Interviewer: A phenylalanine sits in a loop just past a helix of the gas vesicle protein GvpU from Salimicrobium, our target. Its sequence is MDDILETYVKTANHHDFSIDLTLQMKGALVTGTLTSAYDYLSSTSHLFENGDDVSQEISEKFEEAAEGTKNQEHDHYSFIHLKDAKIYVADSATPEEGGVYWRGRLDQVDAYFLGKIEVED

The starting design, an 86-residue minibinder, is GRRIKRYYKGSPLVKKAQKMVVEVLDMYDNGEDLEETKRIAEDAIRFIREKIETDKSLSPAEIKALNAMIYLLELALELIDERMRQ

A model of the two together, with the target as the first chain:
Amino acid sequence: MDDILETYVKTANHHDFSIDLTLQMKGALVTGTLTSAYDYLSSTSHLFENGDDVSQEISEKFEEAAEGTKNQEHDHYSFIHLKDAKIYVADSATPEEGGVYWRGRLDQVDAYFLGKIEVED
Amino acid sequence: GRRIKRYYKGSPLVKKAQKMVVEVLDMYDNGEDLEETKRIAEDAIRFIREKIETDKSLSPAEIKALNAMIYLLELALELIDERMRQ
């Protein structure tokens, strides 16, 4: 586990800390802005909140999970969460426009650098 | 064209604090003099705390961001201390 990357992850989960990162994972680059598990789960909850009864139940469960991450202290984090993220495989980006909330296993990051990959026109 | 863009965001003071953090972590990663790296980290924490205490123009958002920088520097000190014991 990379000590510096873990330090960034811990800080994002305990505070409103963000930094732009690009992660090298097997076969892909994932580029985005570091965020917390809370932000990821809460944002996921909002995707479902205006739907039917089943969707609203799903939304409530994600919000409950987000609240559950508050006050937890972790010596070890299993996941890294990004917002406004794009996944590059070769020259293809997913999504092509905008970005997504994304999470990945921290132990699957091969390398990283500070900054985001952006397309300029 | 695809380019790598590095964005330090926030007020000038918050950006300064972010640069101090990155410098400390870079020094730690490069195996620089750990005693010096520790002093620089401690100086950065002291600087940021003093600004929070004395600069009454800071917004709540700025104070939050600066406290996040202090937390990050304290974690860096833990890494430095651990390596010095090895």

How do they meet?

Designer: The binder's third helix covers that residue, Phe17, and the neighboring target helix, while its opening strand pairs with the target's strand around Glu118. All structures and shifts in binding here are computed, with none measured. The best design so far serves as the template for each variant.

Interviewer: What does Met69→Ile do in the binder's third helix?

Designer: This variant is expected to be a stronger binder and becomes the template. Methionine rests against target Phe17, whereas isoleucine only grazes it. However, binder Ala68 now reaches that ring and Lys64 settles against target Asp16, so the shorter side chain may let the helix sit closer.

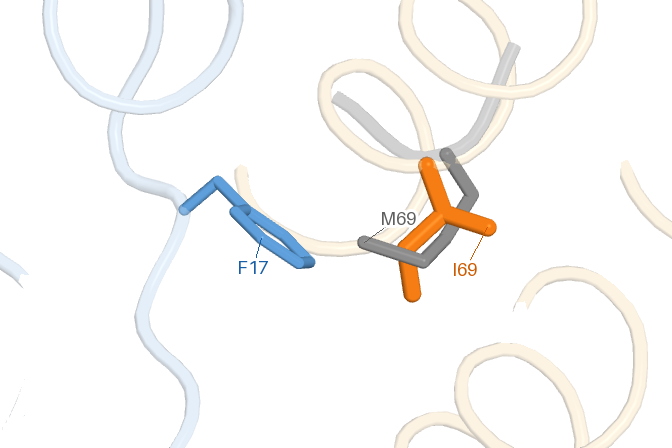
Met69→Ile beside target Phe17, with the old side chain gray, the new one orange and target residues blue. In every panel, a dashed line is a polar contact in that particular model; only those that persist from model to model count as bonds in the text.

Interviewer: And Gly1→Ala, Lys64→Gln and Leu79→Ile?

Designer: A much weaker binder is expected, with no reliable placement. In the template, Gly1 pairs with target Glu120's backbone, while Lys64 and Leu79 meet target Asp16 and Asp3. Glutamine gives up a complementary charge, but the blame can't be assigned.

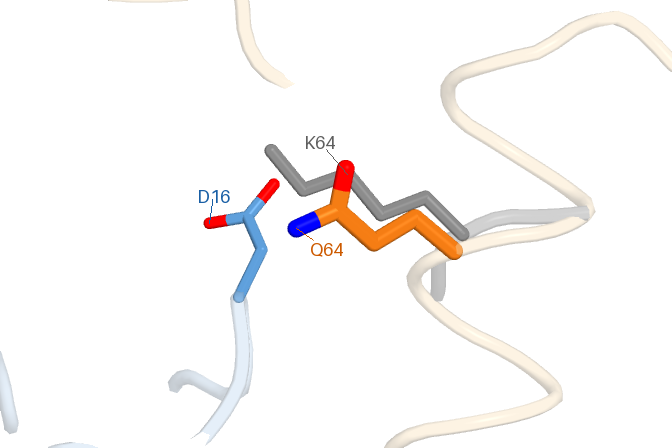
Lys64→Gln near target Asp16, overlaid on the template's pose.

Interviewer: What about Lys5→Ser, Lys9→Leu and Ala68→Phe?

Designer: That is expected to bind far more weakly, and its position is uncertain. Leucine cannot keep Lys9's salt bridge to target Asp20, and serine shortens a side chain lying along target Glu118. Phenylalanine may also crowd target His15 and Phe17, where alanine fits.

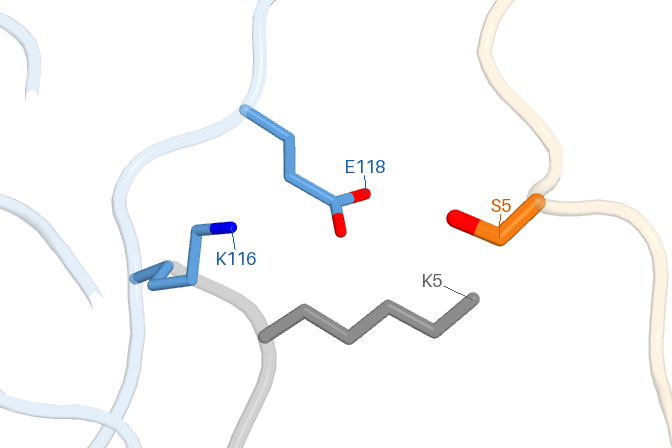
Lys5→Ser near target Lys116 and Glu118, overlaid on the template's pose.

Interviewer: How do Leu25→Lys, Ala65→Ile and Arg83→Pro fare?

Designer: They are expected to give a much weaker binder, without a trustworthy complex. Leu25, in the first helix, covers target Ile4 and Tyr8, an oily patch ill suited to a charge. The other two positions hardly reach the target, though proline could disrupt the third helix.

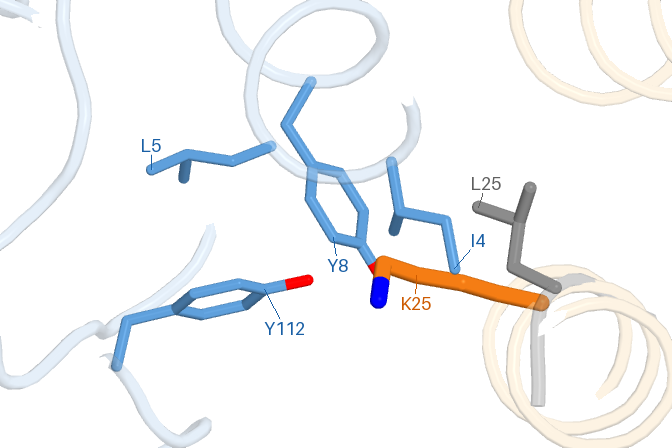
Leu25→Lys near target Ile4, Leu5, Tyr8 and Tyr112, overlaid on the template's pose.

Interviewer: Suppose we take Arg3→Asn, Asp29→Val and Leu75→Tyr.

Designer: Again, expect a far weaker binder with no dependable pose. Asparagine cannot reproduce Arg3's salt bridge to target Glu120. Asp29 borders target Ile4, and tyrosine may be too bulky for Leu75's place against target Thr7 and Lys10.

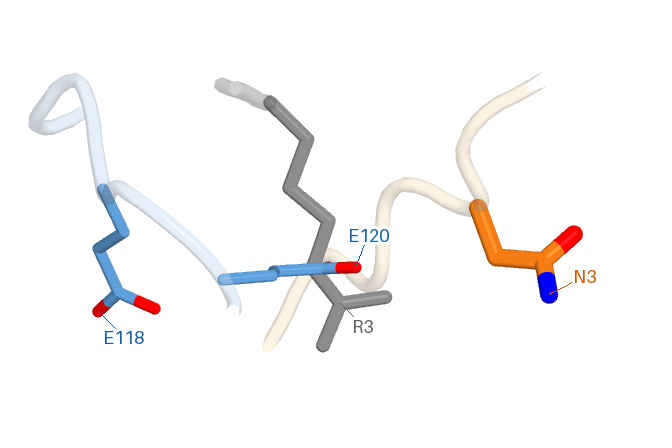
Arg3→Asn near target Glu118 and Glu120, overlaid on the template's pose.

Interviewer: What comes of Arg6→Asp, Gln18→Met and Asn30→Arg?

Designer: A stronger binder is expected, and all three enter the template. Met18 trades a hydrogen bond to target Ser18's backbone for nonpolar contact with target Phe17. Asp6 only brushes the target, and Arg30 makes no lasting contact. Binder Tyr7 gains a backbone bond to target Asp20, and binder Tyr8 meets target Ser18, although Lys9 leaves target Thr33. Better burial and a reseated loop may both contribute.

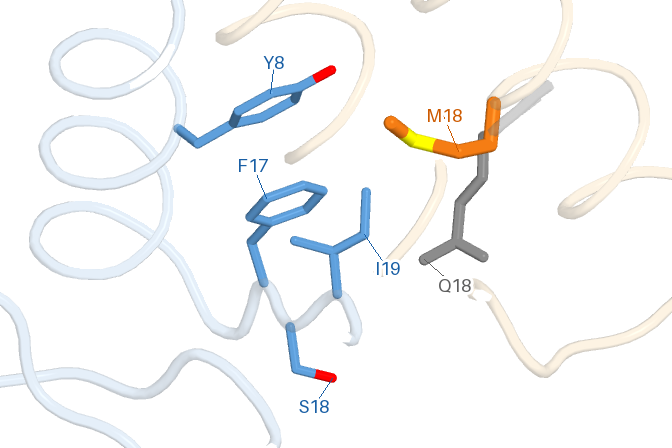
Gln18→Met among target Tyr8, Phe17, Ser18 and Ile19.

Interviewer: Next, the binder's Tyr8→Val, Ala65→Asn and Tyr71→Phe?

Designer: Predicted binding is about the same, so the template stays. Valine loses tyrosine's contact with target Ser18 and Ile19, and Asn65 skims target Asp16. Phe71 still lies against target Thr11, His14 and His15, suggesting the hydroxyl is dispensable.

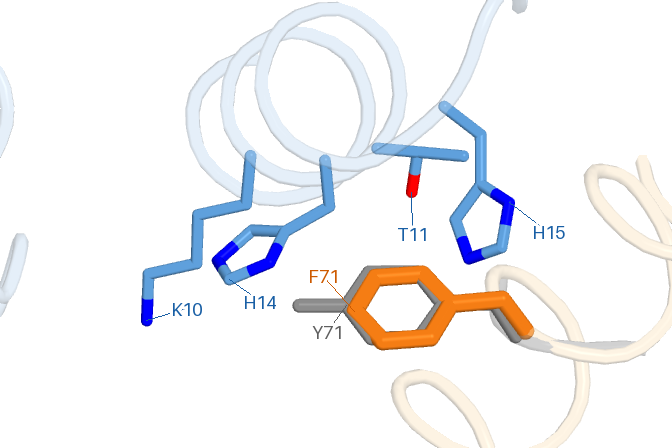
Tyr71→Phe beside target Lys10, Thr11, His14 and His15.

Interviewer: And Asp6→Ile alone, in the binder's loop?

Designer: It is expected to be a weaker binder. Isoleucine reaches target Leu114, but binder Tyr7 loses that residue, target Ile19 and its backbone bond to target Asp20. The new hydrophobic contact seems to displace a more useful neighbor.

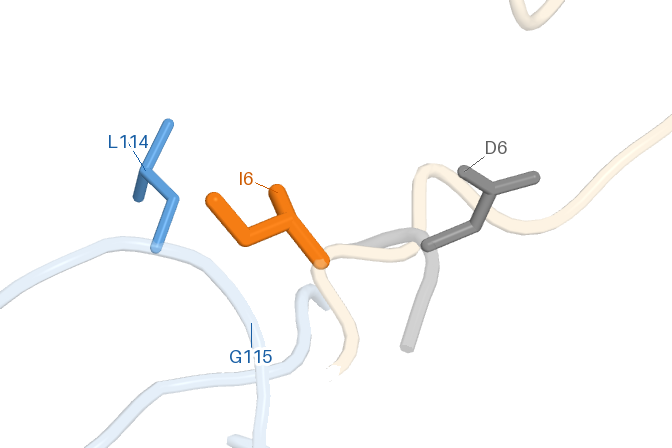
Asp6→Ile near target Leu114 and Gly115.

Interviewer: What if Ala65→Asn and Tyr71→Phe come with Asn67→Glu?

Designer: No appreciable difference is expected, and they aren't kept. Phe71 preserves the ring's contacts, while Asn65 and Glu67 merely graze target Asp16 and His15. Binder Tyr8 slips off target Ile19, apparently at little cost.

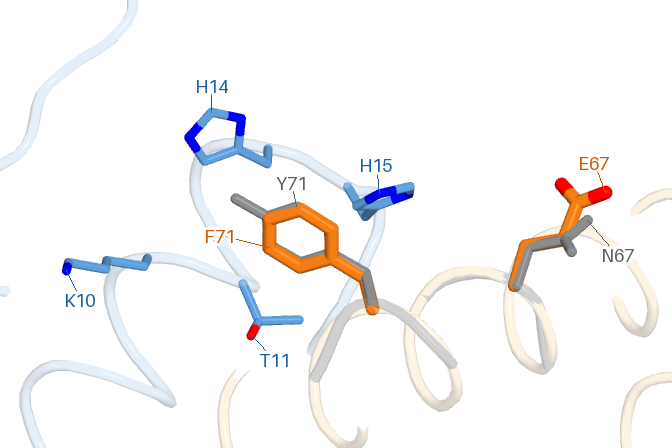
Tyr71→Phe and Asn67→Glu, with target Lys10, Thr11, His14 and His15.

Interviewer: How about the binder's Tyr7→Arg?

Designer: The prediction is a weaker binder. Arginine hydrogen-bonds to target Ser18, but abandons target Ile19, Leu114 and Asp20 and brings its positive charge near target Lys83. The opening strand also loses contacts, including Arg2's salt bridge to target Asp91, so tyrosine may anchor this whole segment.

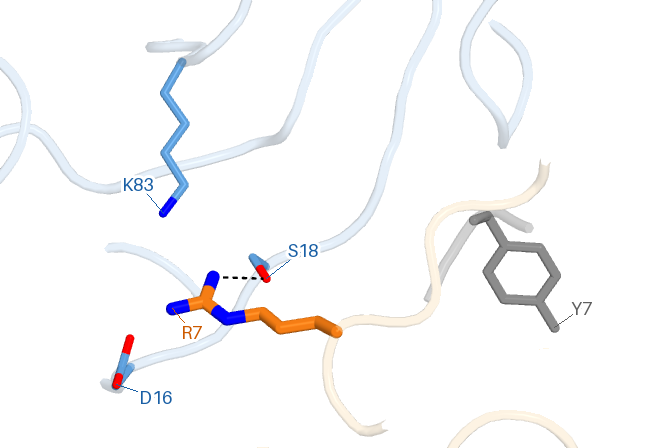
Tyr7→Arg near target Asp16, Ser18 and Lys83, with the old binder overlaid on the new pose.

Interviewer: And Tyr7→Arg together with Ala68→Leu and Leu75→Ala?

Designer: This is expected to be a far weaker binder, and no convincing arrangement emerges. Beyond the lost tyrosine, Leu68 may crowd target His15 and Phe17, while Ala75 could leave a gap over target Thr7 and Lys10.

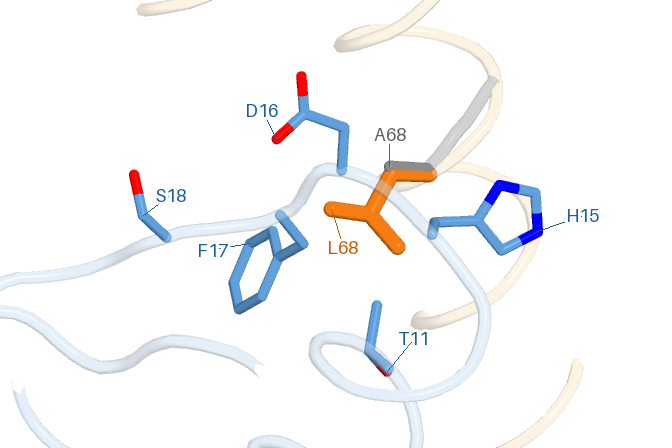
Ala68→Leu near target Thr11, His15 and Phe17, overlaid on the template's pose.

Interviewer: What happens with Arg3→Lys, Asp6→Lys and Asp29→Val?

Designer: Binding is expected to be much weaker. Yet Lys3 keeps the backbone bond to target Glu118 and the salt bridge to Glu120, and Val29 still meets target Ile4. Lys6 finds no steady partner, and binder Val22 and Tyr28 lose target Leu114 and Asp3, respectively. Those losses don't clearly explain so large a drop.

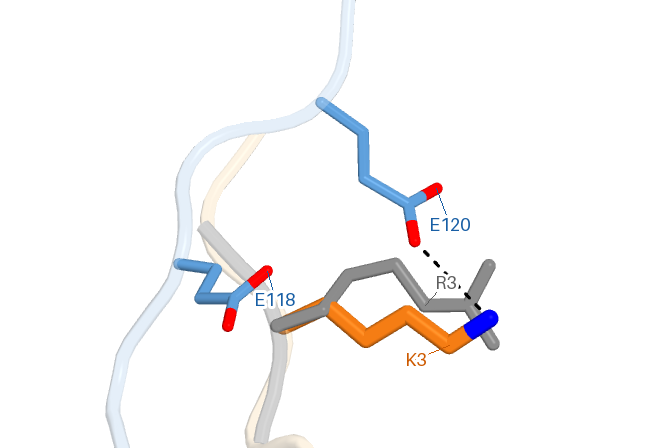
Arg3→Lys beside target Glu118 and Glu120.

Interviewer: Take Ile4→Trp, in the binder's strand.

Designer: It is expected to bind about equally well, so isoleucine stays. Tryptophan keeps the contacts with target Phe113 and Gly115 and adds a hydrogen bond to target Leu114's backbone. There seems to be room for bulk, but no reward.

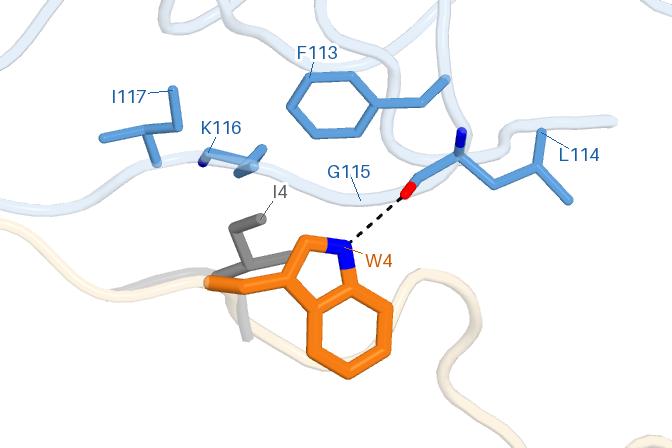
Ile4→Trp along target Phe113, Leu114 and Gly115.

Interviewer: And Asn67→Leu in the third helix?

Designer: Expected binding is essentially unchanged, as is the template. Either side chain only brushes target His15, so leucine probably has little to bury itself against.

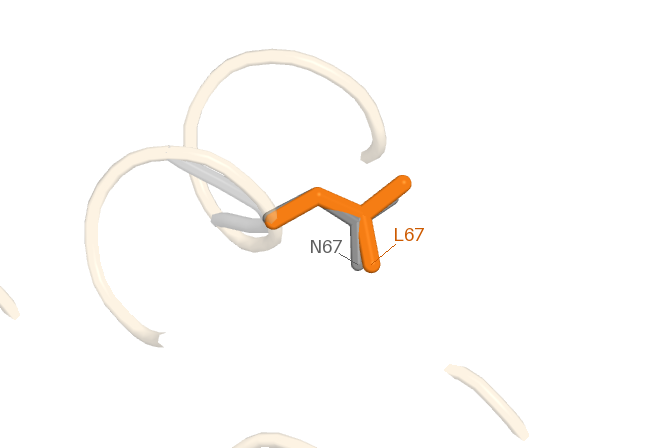
Asn67→Leu, with no target residue close enough to draw.

Interviewer: What of Tyr71→Glu, Glu78→Gln and Leu79→Lys?

Designer: That variant is expected to be a much weaker binder, with its docking unresolved. Glutamate removes the ring lying against target Thr11, His14 and His15, and lysine replaces the leucine beside target Asp3. Glu78 has no stable contact to lose. Charged groups may suit this face poorly.

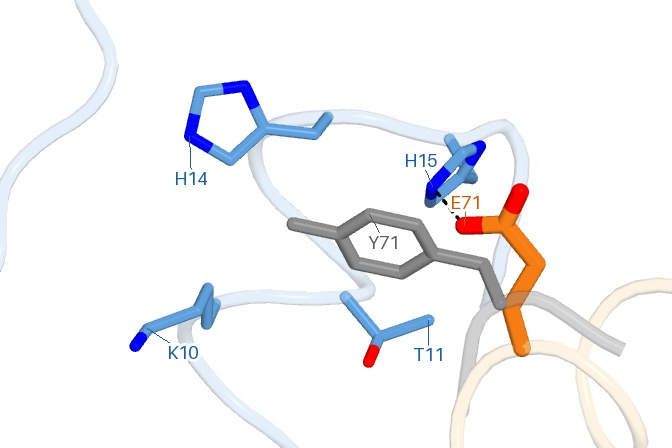
Tyr71→Glu near target Thr11, His14 and His15, overlaid on the template's pose.

Interviewer: Consider Met18→Ile, Asn67→Asp and Leu72→Ile.

Designer: A far weaker binder is expected. Ile18 loses target Phe17, and Ile72 keeps target Thr11 and Phe17 but loses target Thr7 and Tyr8. Asp67 remains peripheral, while binder Tyr8 and Tyr28 shed contacts too. Isoleucine branches near the backbone and may lack the reach needed at either position.

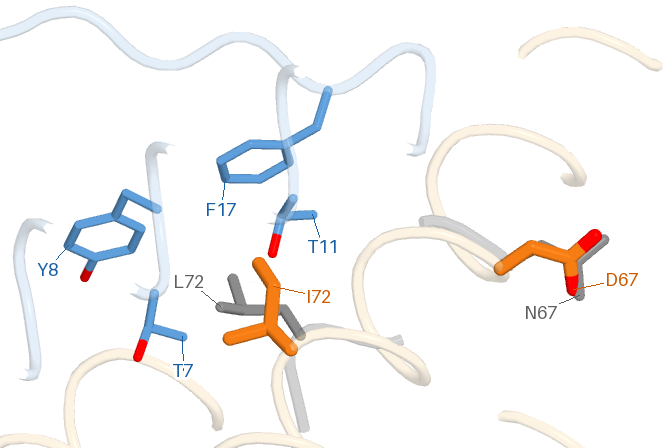
Leu72→Ile and Asn67→Asp, with target Thr7, Tyr8, Thr11 and Phe17.

Interviewer: And Arg3→Asn, Asp6→Glu and Ala68→Leu?

Designer: These are expected to weaken binding greatly, leaving no credible pose. Asn3 forfeits the salt bridge to target Glu120, Glu6 extends a negative charge near target Asp20, and Leu68 adds bulk by target Phe17. Any of them could be responsible.

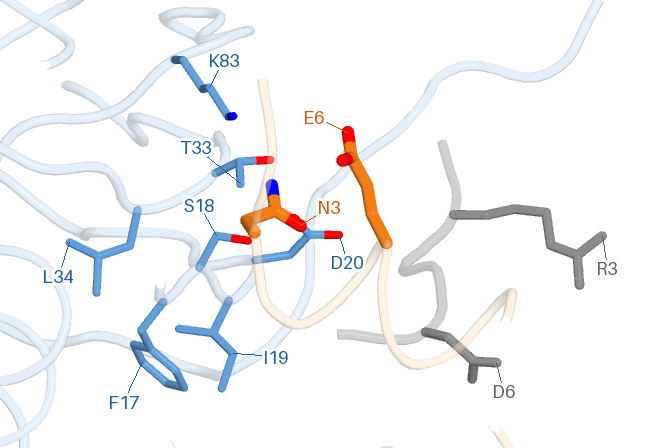
Arg3→Asn and Asp6→Glu, overlaid on the template's pose, with target Phe17, Ser18, Ile19 and Asp20.

Interviewer: What about Lys5→Gly with Ala65→Asn and Tyr71→Phe?

Designer: This is expected to be a stronger binder, and all three are kept. Gly5 loses lysine's contacts with target Glu118 and Glu120 but retains the backbone bond to target Lys116. Binder Arg3 now lies along target Glu118, and binder Ile4 reaches target Ile117. Phe71 holds its contacts, and Asn65 has no steady partner. Those two appear in variants with unchanged predictions, so glycine's flexibility may be helping the strand settle, though it is never tested alone.

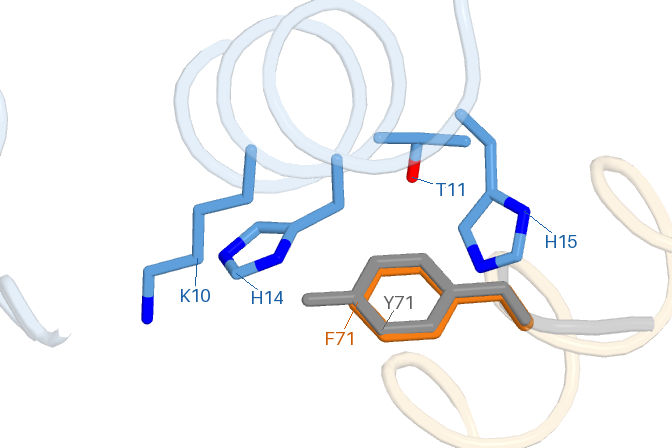
Tyr71→Phe against target Lys10, Thr11, His14 and His15.

Interviewer: Which design comes out best?

Designer: That last variant, expected to be a far stronger binder than the start, with a confidently modelled interface. It carries Lys5→Gly, Arg6→Asp, Gln18→Met, Asn30→Arg, Ala65→Asn, Met69→Ile and Tyr71→Phe. Its sequence is GRRIGDYYKGSPLVKKAMKMVVEVLDMYDRGEDLEETKRIAEDAIRFIREKIETDKSLSPAEIKNLNAIIFLLELALELIDERMRQ

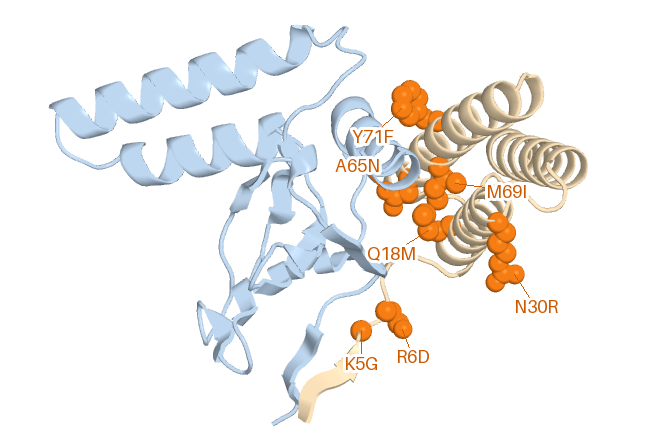
The final complex, with the target pale blue, the binder pale orange and side chains that differ from the start as orange spheres.

Interviewer: So what does this target want?

Designer: The predictions favor a binder strand paired with the backbone of target Lys116, Glu118 and Glu120. Binder Arg2 and Arg3 supply positive charges for target Asp91, Glu118 and Glu120, and position 4 supplies a hydrophobe for target Phe113. In the following loop, Tyr7 covers target Ile19 and Leu114.

Around target Phe17 and the adjoining helix, they favor well-fitted nonpolar side chains: Met18, Leu25, Leu72, Leu75 and Leu79, a small Ala68, Ile69 and an aromatic ring at 71, with Lys64 facing target Asp16.

The clearest changes to avoid are arginine at binder position 7 and isoleucine at 6. Bulk at 68, charge at 25 or 71, and isoleucine at 18 or 72 also look unfavorable, though that evidence comes only from combined changes.